Interviewer: The surface in question is a mostly helical face, bordered by loops, on the enamine deaminase RidA from the Terrabacteria group. The binder is an 82-residue minibinder.

The target sequence: MNQNIKLLRNSNLADVSYAYASEIAEGSKIYHLAGACPLDRDGKVPENLSIGEQATLCVENIQSVLAQIGATLKDIAYTRVLVATQDRDDLVEAWHAYEAFMGEHDAPSTLHGVTVLGYPNQKVEIEVVVAIK

The starting binder: GYRIEYALSFSGNLVIYLADGMRATVQIKLNIGDDTPEEALRRIDAAIDAEAAELDDEEARRLLRALKSDEELKRRVRRVKQ

Structure prediction before any mutation:
Amino acid sequence: MNQNIKLLRNSNLADVSYAYASEIAEGSKIYHLAGACPLDRDGKVPENLSIGEQATLCVENIQSVLAQIGATLKDIAYTRVLVATQDRDDLVEAWHAYEAFMGEHDAPSTLHGVTVLGYPNQKVEIEVVVAIK
Amino acid sequence: GYRIEYALSFSGNLVIYLADGMRATVQIKLNIGDDTPEEALRRIDAAIDAEAAELDDEEARRLLRALKSDEELKRRVRRVKQ
């Protein structure tokens, strides 16, 4: 069991699908990961991915970085999910795909619609902060 | 109510989940990157049957089983294996 990150609840606030805060244990190494884009190995965003599938690929690319530093998704302290859309349903789709990977580790998160993301075809980007000992 | 959704990446990671509002509950998680298309489809069908047998909620069970007939999912599985 990883006790490096404590997820904080608040019974005075709405019951939501994420913790309201995370506490990082003293002495932890903190990694700010680059925003994960849904890139394949050729550096392209595949044309036929749904919003949820782009989110899935973002998380997979995050997992590759986590493996390199000896971390797992349970070491994520904070997440920002960005979706290039004006449609709230697209935000929800990206969120569902992301949350499905996180399981019970519902780290504090934000979910934003944005005008455009940096790569051609890119509709999703996921930024994470990670803490390990 | 519930909706059944899935995400399948080109690297072969498949996640099938029940969505209810902003909450998603993973029902099935498979990596099919090393499977032939026929093996992948068999593993997906078997996983659906196994998970549906564990569900108490009749509507959730029905929605999950309906994925066995989802032509878009089958098309995506075959494309991953090319």

Designer: Every structure and binding outcome here comes from computed models of the complex, not from measurement. Each step is compared with the reference, the best design so far. Initially that is the starting binder, which has no reliable placement on RidA.

Interviewer: Is changing the binder's tyrosine 17 to arginine and methionine 22 to asparagine predicted to strengthen or weaken binding?

Designer: Predicted to weaken it. Both substitutions add polarity, in strand 2 and a loop, but neither design docks convincingly, so contacts offer no explanation.

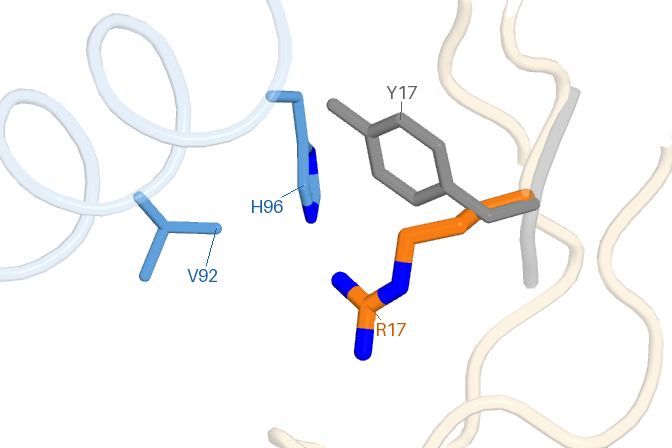
Tyrosine 17 (gray) to arginine (orange) near target Val92 and His96 (blue), with the old binder laid onto the new pose. These views use one predicted model apiece and draw its polar contacts as dashes; the text counts only contacts that most of the models share.

Interviewer: Would glutamate 5 to asparagine with lysine 29 to glutamate make a stronger or weaker candidate?

Designer: Weaker, the prediction suggests. Strand 1 loses a charge and strand 3 has one reversed, with the placement still uncertain.

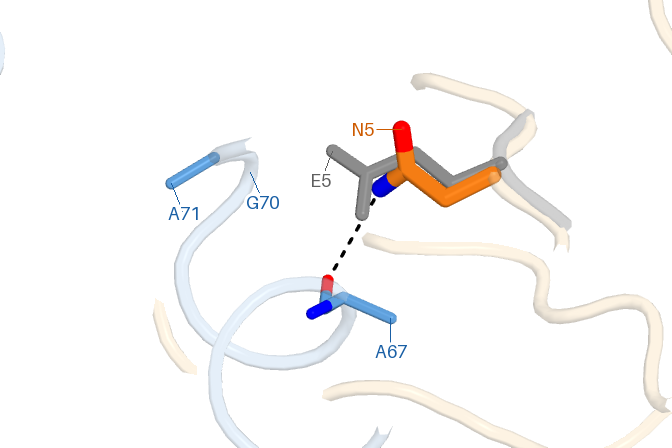
Glutamate 5 to asparagine near target Ala67, Gly70 and Ala71, with the old binder overlaid on the new pose.

Interviewer: Does tyrosine 17 to aspartate make the binder stickier?

Designer: No, less sticky in the model. A small acid replaces the aromatic ring, again without trustworthy contacts to interpret.

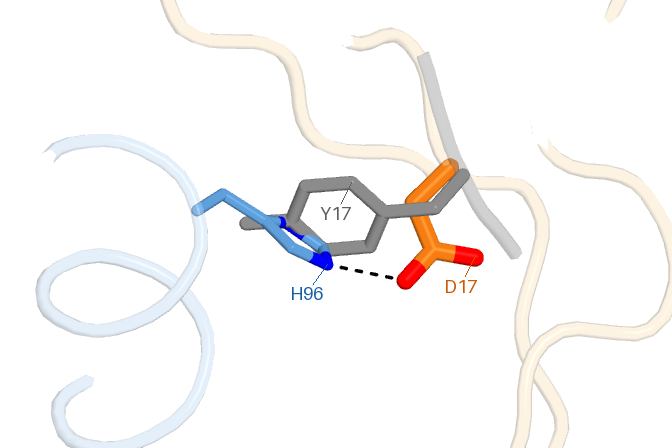
Tyrosine 17 to aspartate near target His96, with the old binder overlaid on the new pose.

Interviewer: Do arginine 23 to leucine and alanine 24 to lysine leave binding unchanged?

Designer: No, predicted binding goes down. A positive charge moves one place along strand 3, and the binding mode stays unresolved.

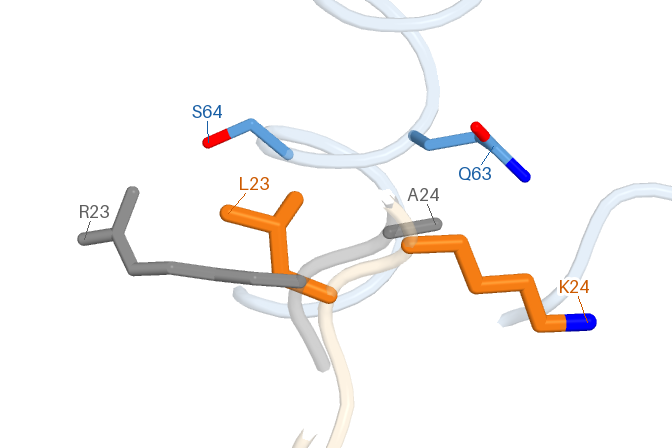
Arginine 23 to leucine and alanine 24 to lysine near target Gln63 and Ser64, with the old binder overlaid on the new pose.

Interviewer: Could arginine 3 to lysine with arginine 76 to tryptophan weaken the interaction?

Designer: Yes, it is expected to. These sit in strand 1 and helix 3, and no dependable pose shows why. The starting binder remains the reference.

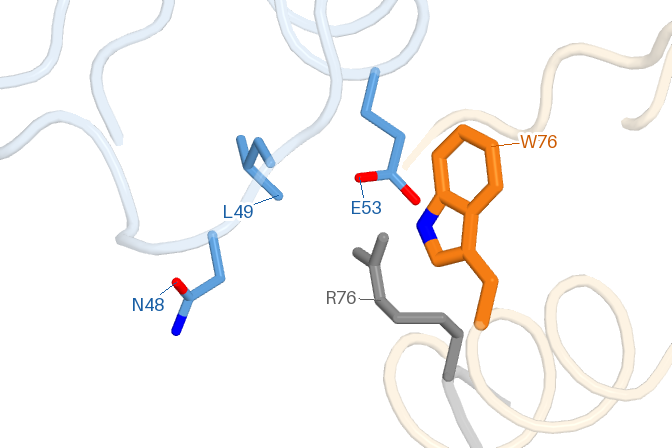
Arginine 76 to tryptophan, with target Asn48, Leu49 and Glu53.

Interviewer: Is serine 11 to arginine predicted to strengthen or weaken binding?

Designer: Predicted to strengthen it, and this becomes the reference. The binder now has a credible pose, in which this loop arginine lies against target Glu60, forms a salt bridge with it and hydrogen-bonds to target Asn61. Its length and positive charge probably supply an anchor that serine cannot.

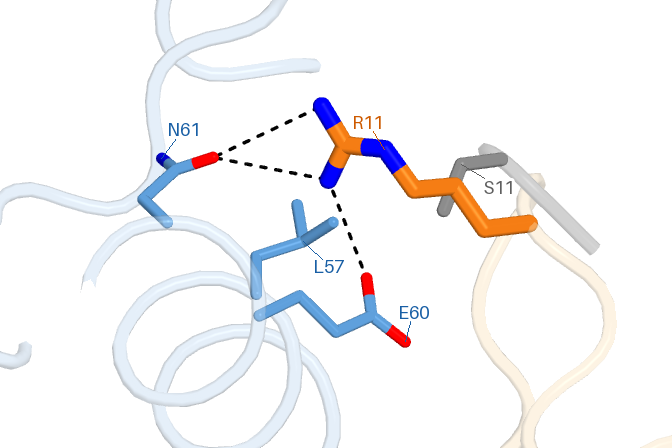
Serine 11 to arginine, with target Leu57, Glu60 and Asn61.

Interviewer: Would lysine 29 to serine give a stronger or weaker candidate?

Designer: Much weaker, by the prediction. In strand 3, the lysine rests against target Phe101, presumably through its long hydrocarbon stem. Serine lacks that reach, and the pose becomes unreliable.

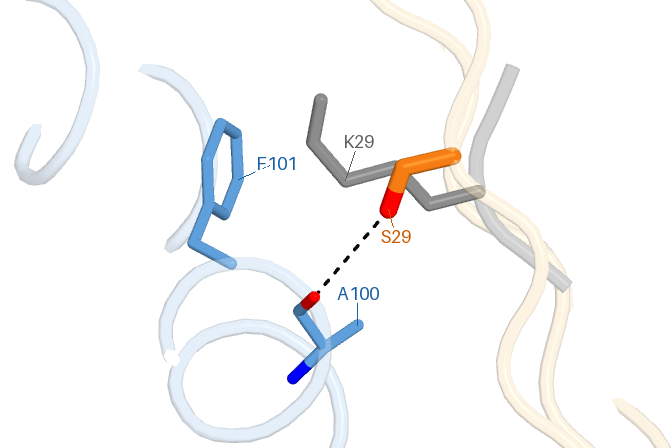
Lysine 29 to serine, with target Ala100 and Phe101.

Interviewer: Do arginine 11 to tryptophan and asparagine 13 to alanine make it stickier?

Designer: No, far less sticky in the model, with no settled placement. The binder's Asn13, in strand 2, hydrogen-bonds to target Glu60 and touches target Phe101. Two polar partners of that glutamate thus disappear together, so neither substitution can take the blame alone.

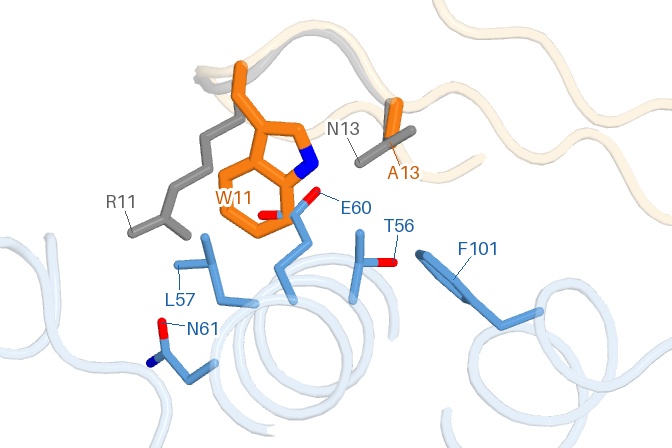
Arginine 11 to tryptophan and asparagine 13 to alanine, laid onto the earlier pose, with target Glu60, Asn61 and Phe101.

Interviewer: Does alanine 7 to glycine leave binding unchanged?

Designer: No, computed binding falls. This strand 1 alanine fits against target Gly52 and Glu53. Glycine removes the methyl group and may loosen the strand, either of which could explain why the docking turns uncertain.

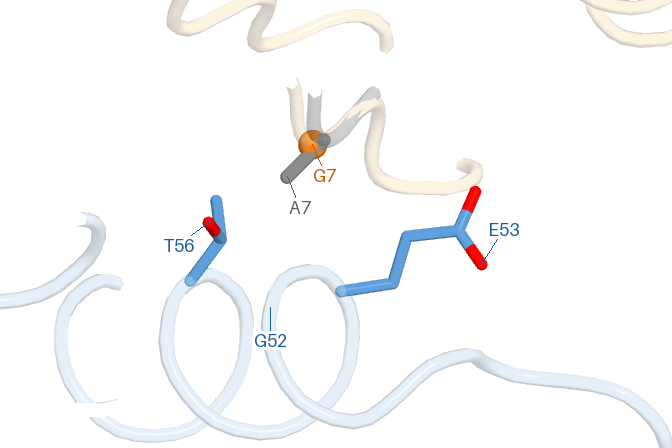
Alanine 7 to glycine, with target Gly52, Glu53 and Thr56.

Interviewer: Could phenylalanine 10 to proline with glutamine 27 to tyrosine weaken the interaction?

Designer: Unlikely; the pair is predicted to strengthen it greatly, and both carry forward. In the loop, phenylalanine touches target Asp40 and Leu57, whereas proline meets target Leu49. In strand 3, glutamine hydrogen-bonds to the target's Glu99 and touches its Ala100; tyrosine lies across both of those and target His96, hydrogen-bonding to the histidine.

Elsewhere, binder Ser9 gains contact with target Thr56 and binder Arg11 with target Leu57, while binder Glu5 no longer sits near the like-charged target Glu93. A stiffer loop and a broad aromatic contact may both help, but their shares cannot be separated.

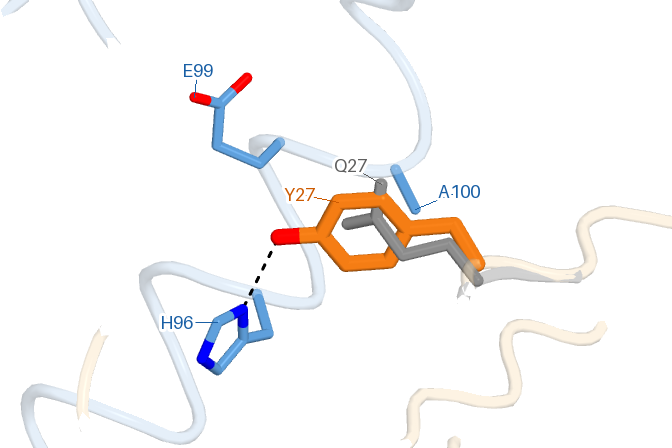
Glutamine 27 to tyrosine, with target His96, Glu99 and Ala100.

Interviewer: Is arginine 76 to lysine predicted to strengthen or weaken binding?

Designer: Predicted to weaken it sharply. The salt bridge to target Glu53 survives, but other contacts shift. Binder Ala7 leaves target Gly52 and Glu53, and binder Met22 leaves target Leu111. New contacts with the target's Trp95, Ala100 and Phe101 apparently fail to compensate.

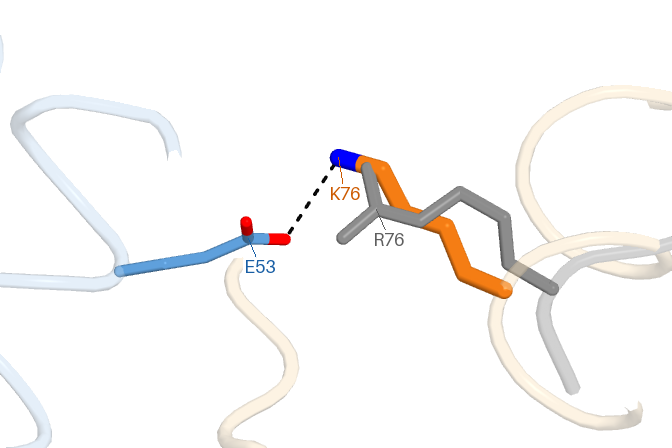
Arginine 76 to lysine, with target Glu53.

Interviewer: Would arginine 11 to tyrosine plus arginine 23 to tyrosine be stronger or weaker?

Designer: Far weaker, the model suggests, and no longer clearly docked. In the reference, binder Arg11 engages target Leu57, Glu60 and Asn61, while binder Arg23 forms a salt bridge with target Asp15 and hydrogen-bonds to its backbone. Removing two positive charges beside target acids is a plausible cause.

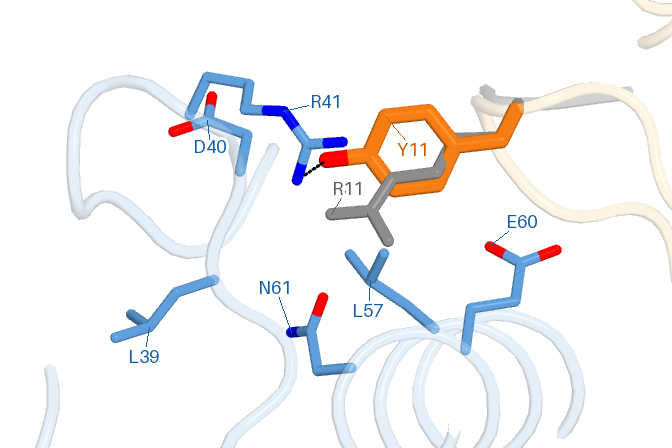
Arginine 11 to tyrosine, with target Leu39, Leu57, Glu60 and Asn61.

Interviewer: Do methionine 22 to alanine and tyrosine 27 to phenylalanine make it stickier?

Designer: No, it is predicted to be much less sticky, with a doubtful pose. The methionine nestles against the target's hydrophobic Val92, Trp95 and Leu111, which alanine is probably too short to span. Phenylalanine keeps the ring but lacks a hydroxyl to bond with target His96. Either loss could matter.

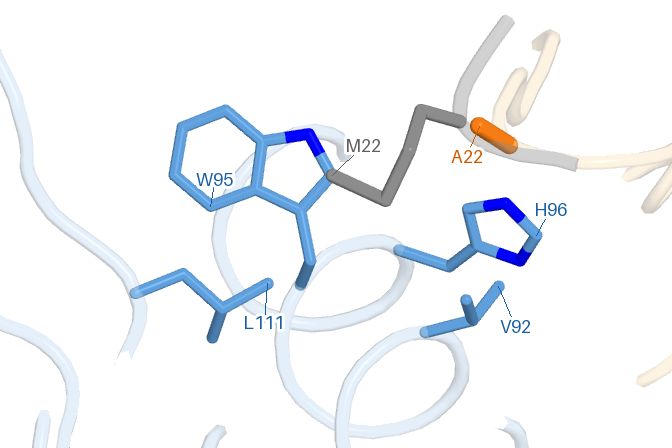
Methionine 22 to alanine, with target Val92, Trp95, His96 and Leu111.

Interviewer: Does arginine 76 to histidine leave binding unchanged?

Designer: No, modelled binding drops steeply. Histidine, shorter and mostly neutral, touches and hydrogen-bonds to target Glu53 without the salt bridge. Contacts shift much as with lysine: binder Ala7 again loses its packing, and here binder Leu8 also loses its backbone hydrogen bond to target Glu53.

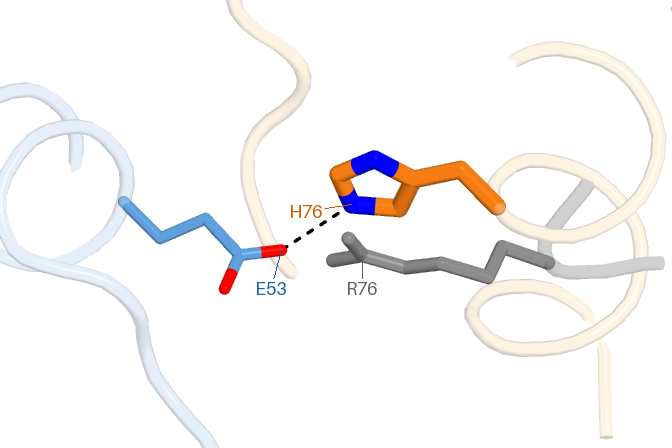
Arginine 76 to histidine, with target Glu53.

Interviewer: Could glutamate 5 to glycine weaken the interaction?

Designer: Unlikely; it is expected to strengthen it, and it joins the reference. Neither residue contacts the target consistently, so contacts don't explain the gain. Shedding a negative charge may suit this acidic surface.

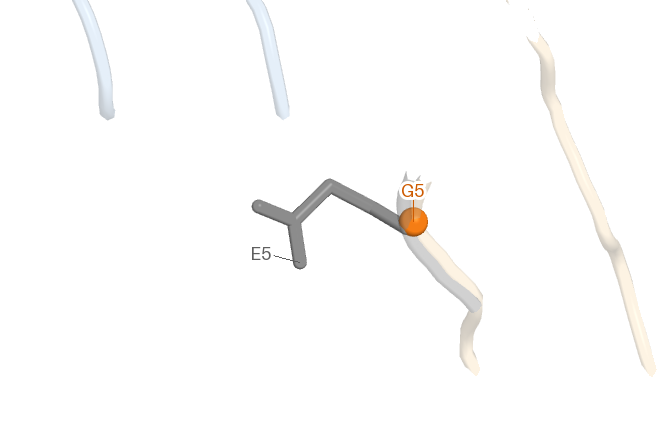
Glutamate 5 to glycine, with no target residue close enough to draw.

Interviewer: Is alanine 66 to arginine predicted to strengthen or weaken binding?

Designer: Neither; predicted binding stays about the same. This helix 2 position makes no lasting target contact with either side chain, and alanine stays.

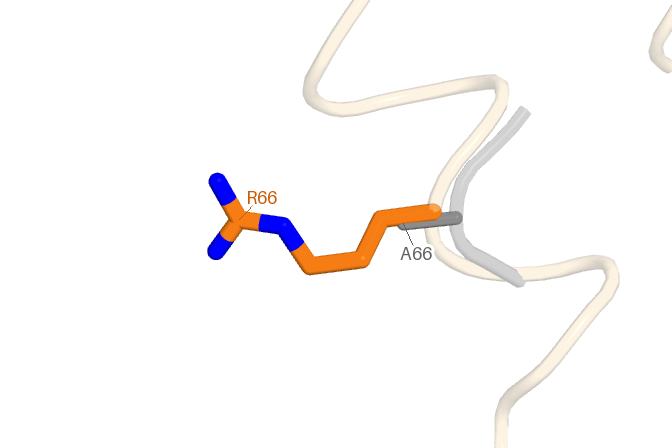
Alanine 66 to arginine, with no target residue near enough to show.

Interviewer: Would tyrosine 17 to arginine, now by itself, give a stronger or weaker candidate?

Designer: Much weaker, according to the prediction. The tyrosine leans on target His96, and with arginine the binder has no clear placement. A flat ring probably suits that histidine better than a charge, consistent with the earlier arginine and aspartate variants.

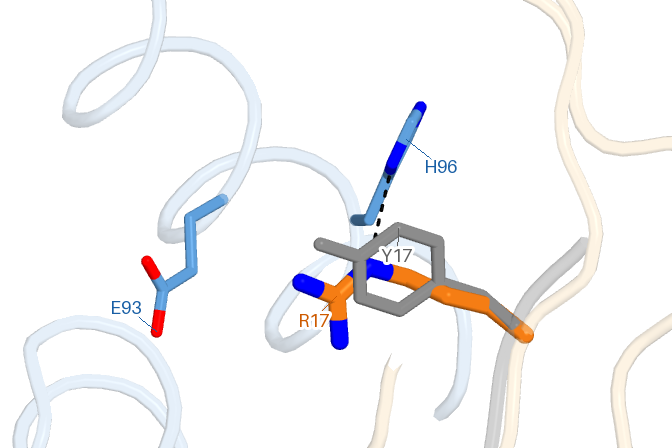
Tyrosine 17 to arginine, with target Glu93 and His96.

Interviewer: Does arginine 23 to tyrosine alone make it stickier?

Designer: No, about equally sticky in the model, so arginine stays. Tyrosine gives up both bonds to target Asp15 and only grazes target His96. Those bonds therefore look dispensable. This points to position 11 as the likelier problem in the double tyrosine variant, although the reference has since changed.

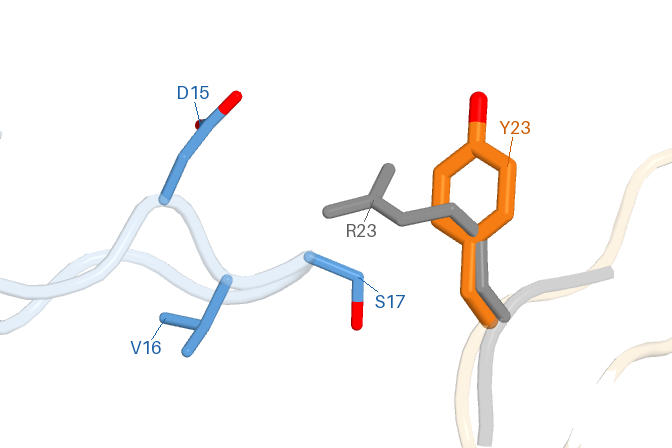
Arginine 23 to tyrosine, with target Asp15, Val16 and Ser17.

Interviewer: Do aspartate 20 to glutamate and arginine 76 to lysine leave binding unchanged?

Designer: No, predicted binding goes up, and both are kept. Contacts don't reveal why: position 20, in strand 2, has no regular target partner before or after, and position 76 retains its salt bridge to target Glu53. The same lysine fares badly without the binder's Gly5 and Glu20, so its effect seems to depend on context.

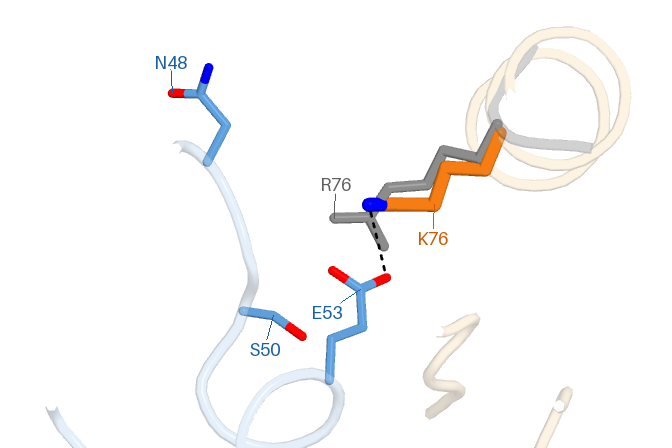
Arginine 76 to lysine, with target Asn48, Ser50 and Glu53.

Interviewer: Which design comes out best overall?

Designer: The one carrying Gly5, Pro10, Arg11, Glu20, Tyr27 and Lys76. It is predicted to bind far better than the start, with a confidently modelled interface.

Its sequence: GYRIGYALSPRGNLVIYLAEGMRATVYIKLNIGDDTPEEALRRIDAAIDAEAAELDDEEARRLLRALKSDEELKRKVRRVKQ

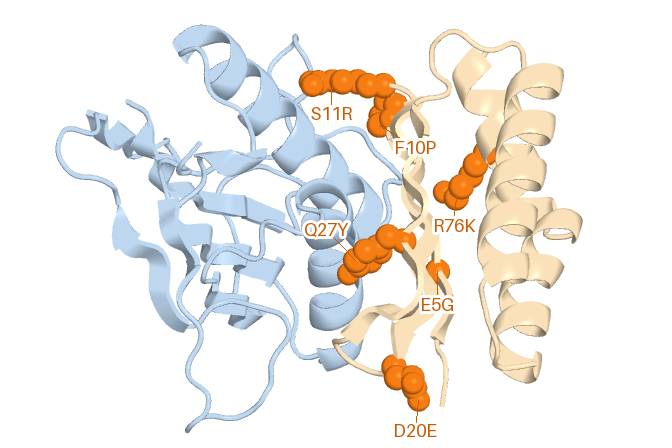
The whole final complex, with the target pale blue, the binder pale orange and side chains that differ from the start as orange spheres.

Interviewer: What does this target want from a binder?

Designer: The predictions favor positive and polar partners for its acidic helix. The binder's Arg11, Ser9 and Asn13 gather around target Glu60. Target Glu53 takes a positive side chain at binder position 76, close packing from binder Ala7 and a backbone hydrogen bond from binder Leu8. Nearby, binder Pro10 meets target Leu49.

On the other helix, they favor rings and long carbon chains: binder Tyr17 and Tyr27 around target His96, binder Met22 against target Val92 and Trp95 and the neighbouring strand's Leu111, and binder Lys29 on target Phe101. Support for the binder's Pro10, Asn13, Met22 and Tyr27 rests on contacts and paired substitutions only.

They disfavor glycine at binder position 7, serine at 29, a charge at 17, histidine at 76 and probably aromatics at 11. Positions 23 and 66 look tolerant, while the choice between arginine and lysine at 76 needs judging alongside the rest of the sequence.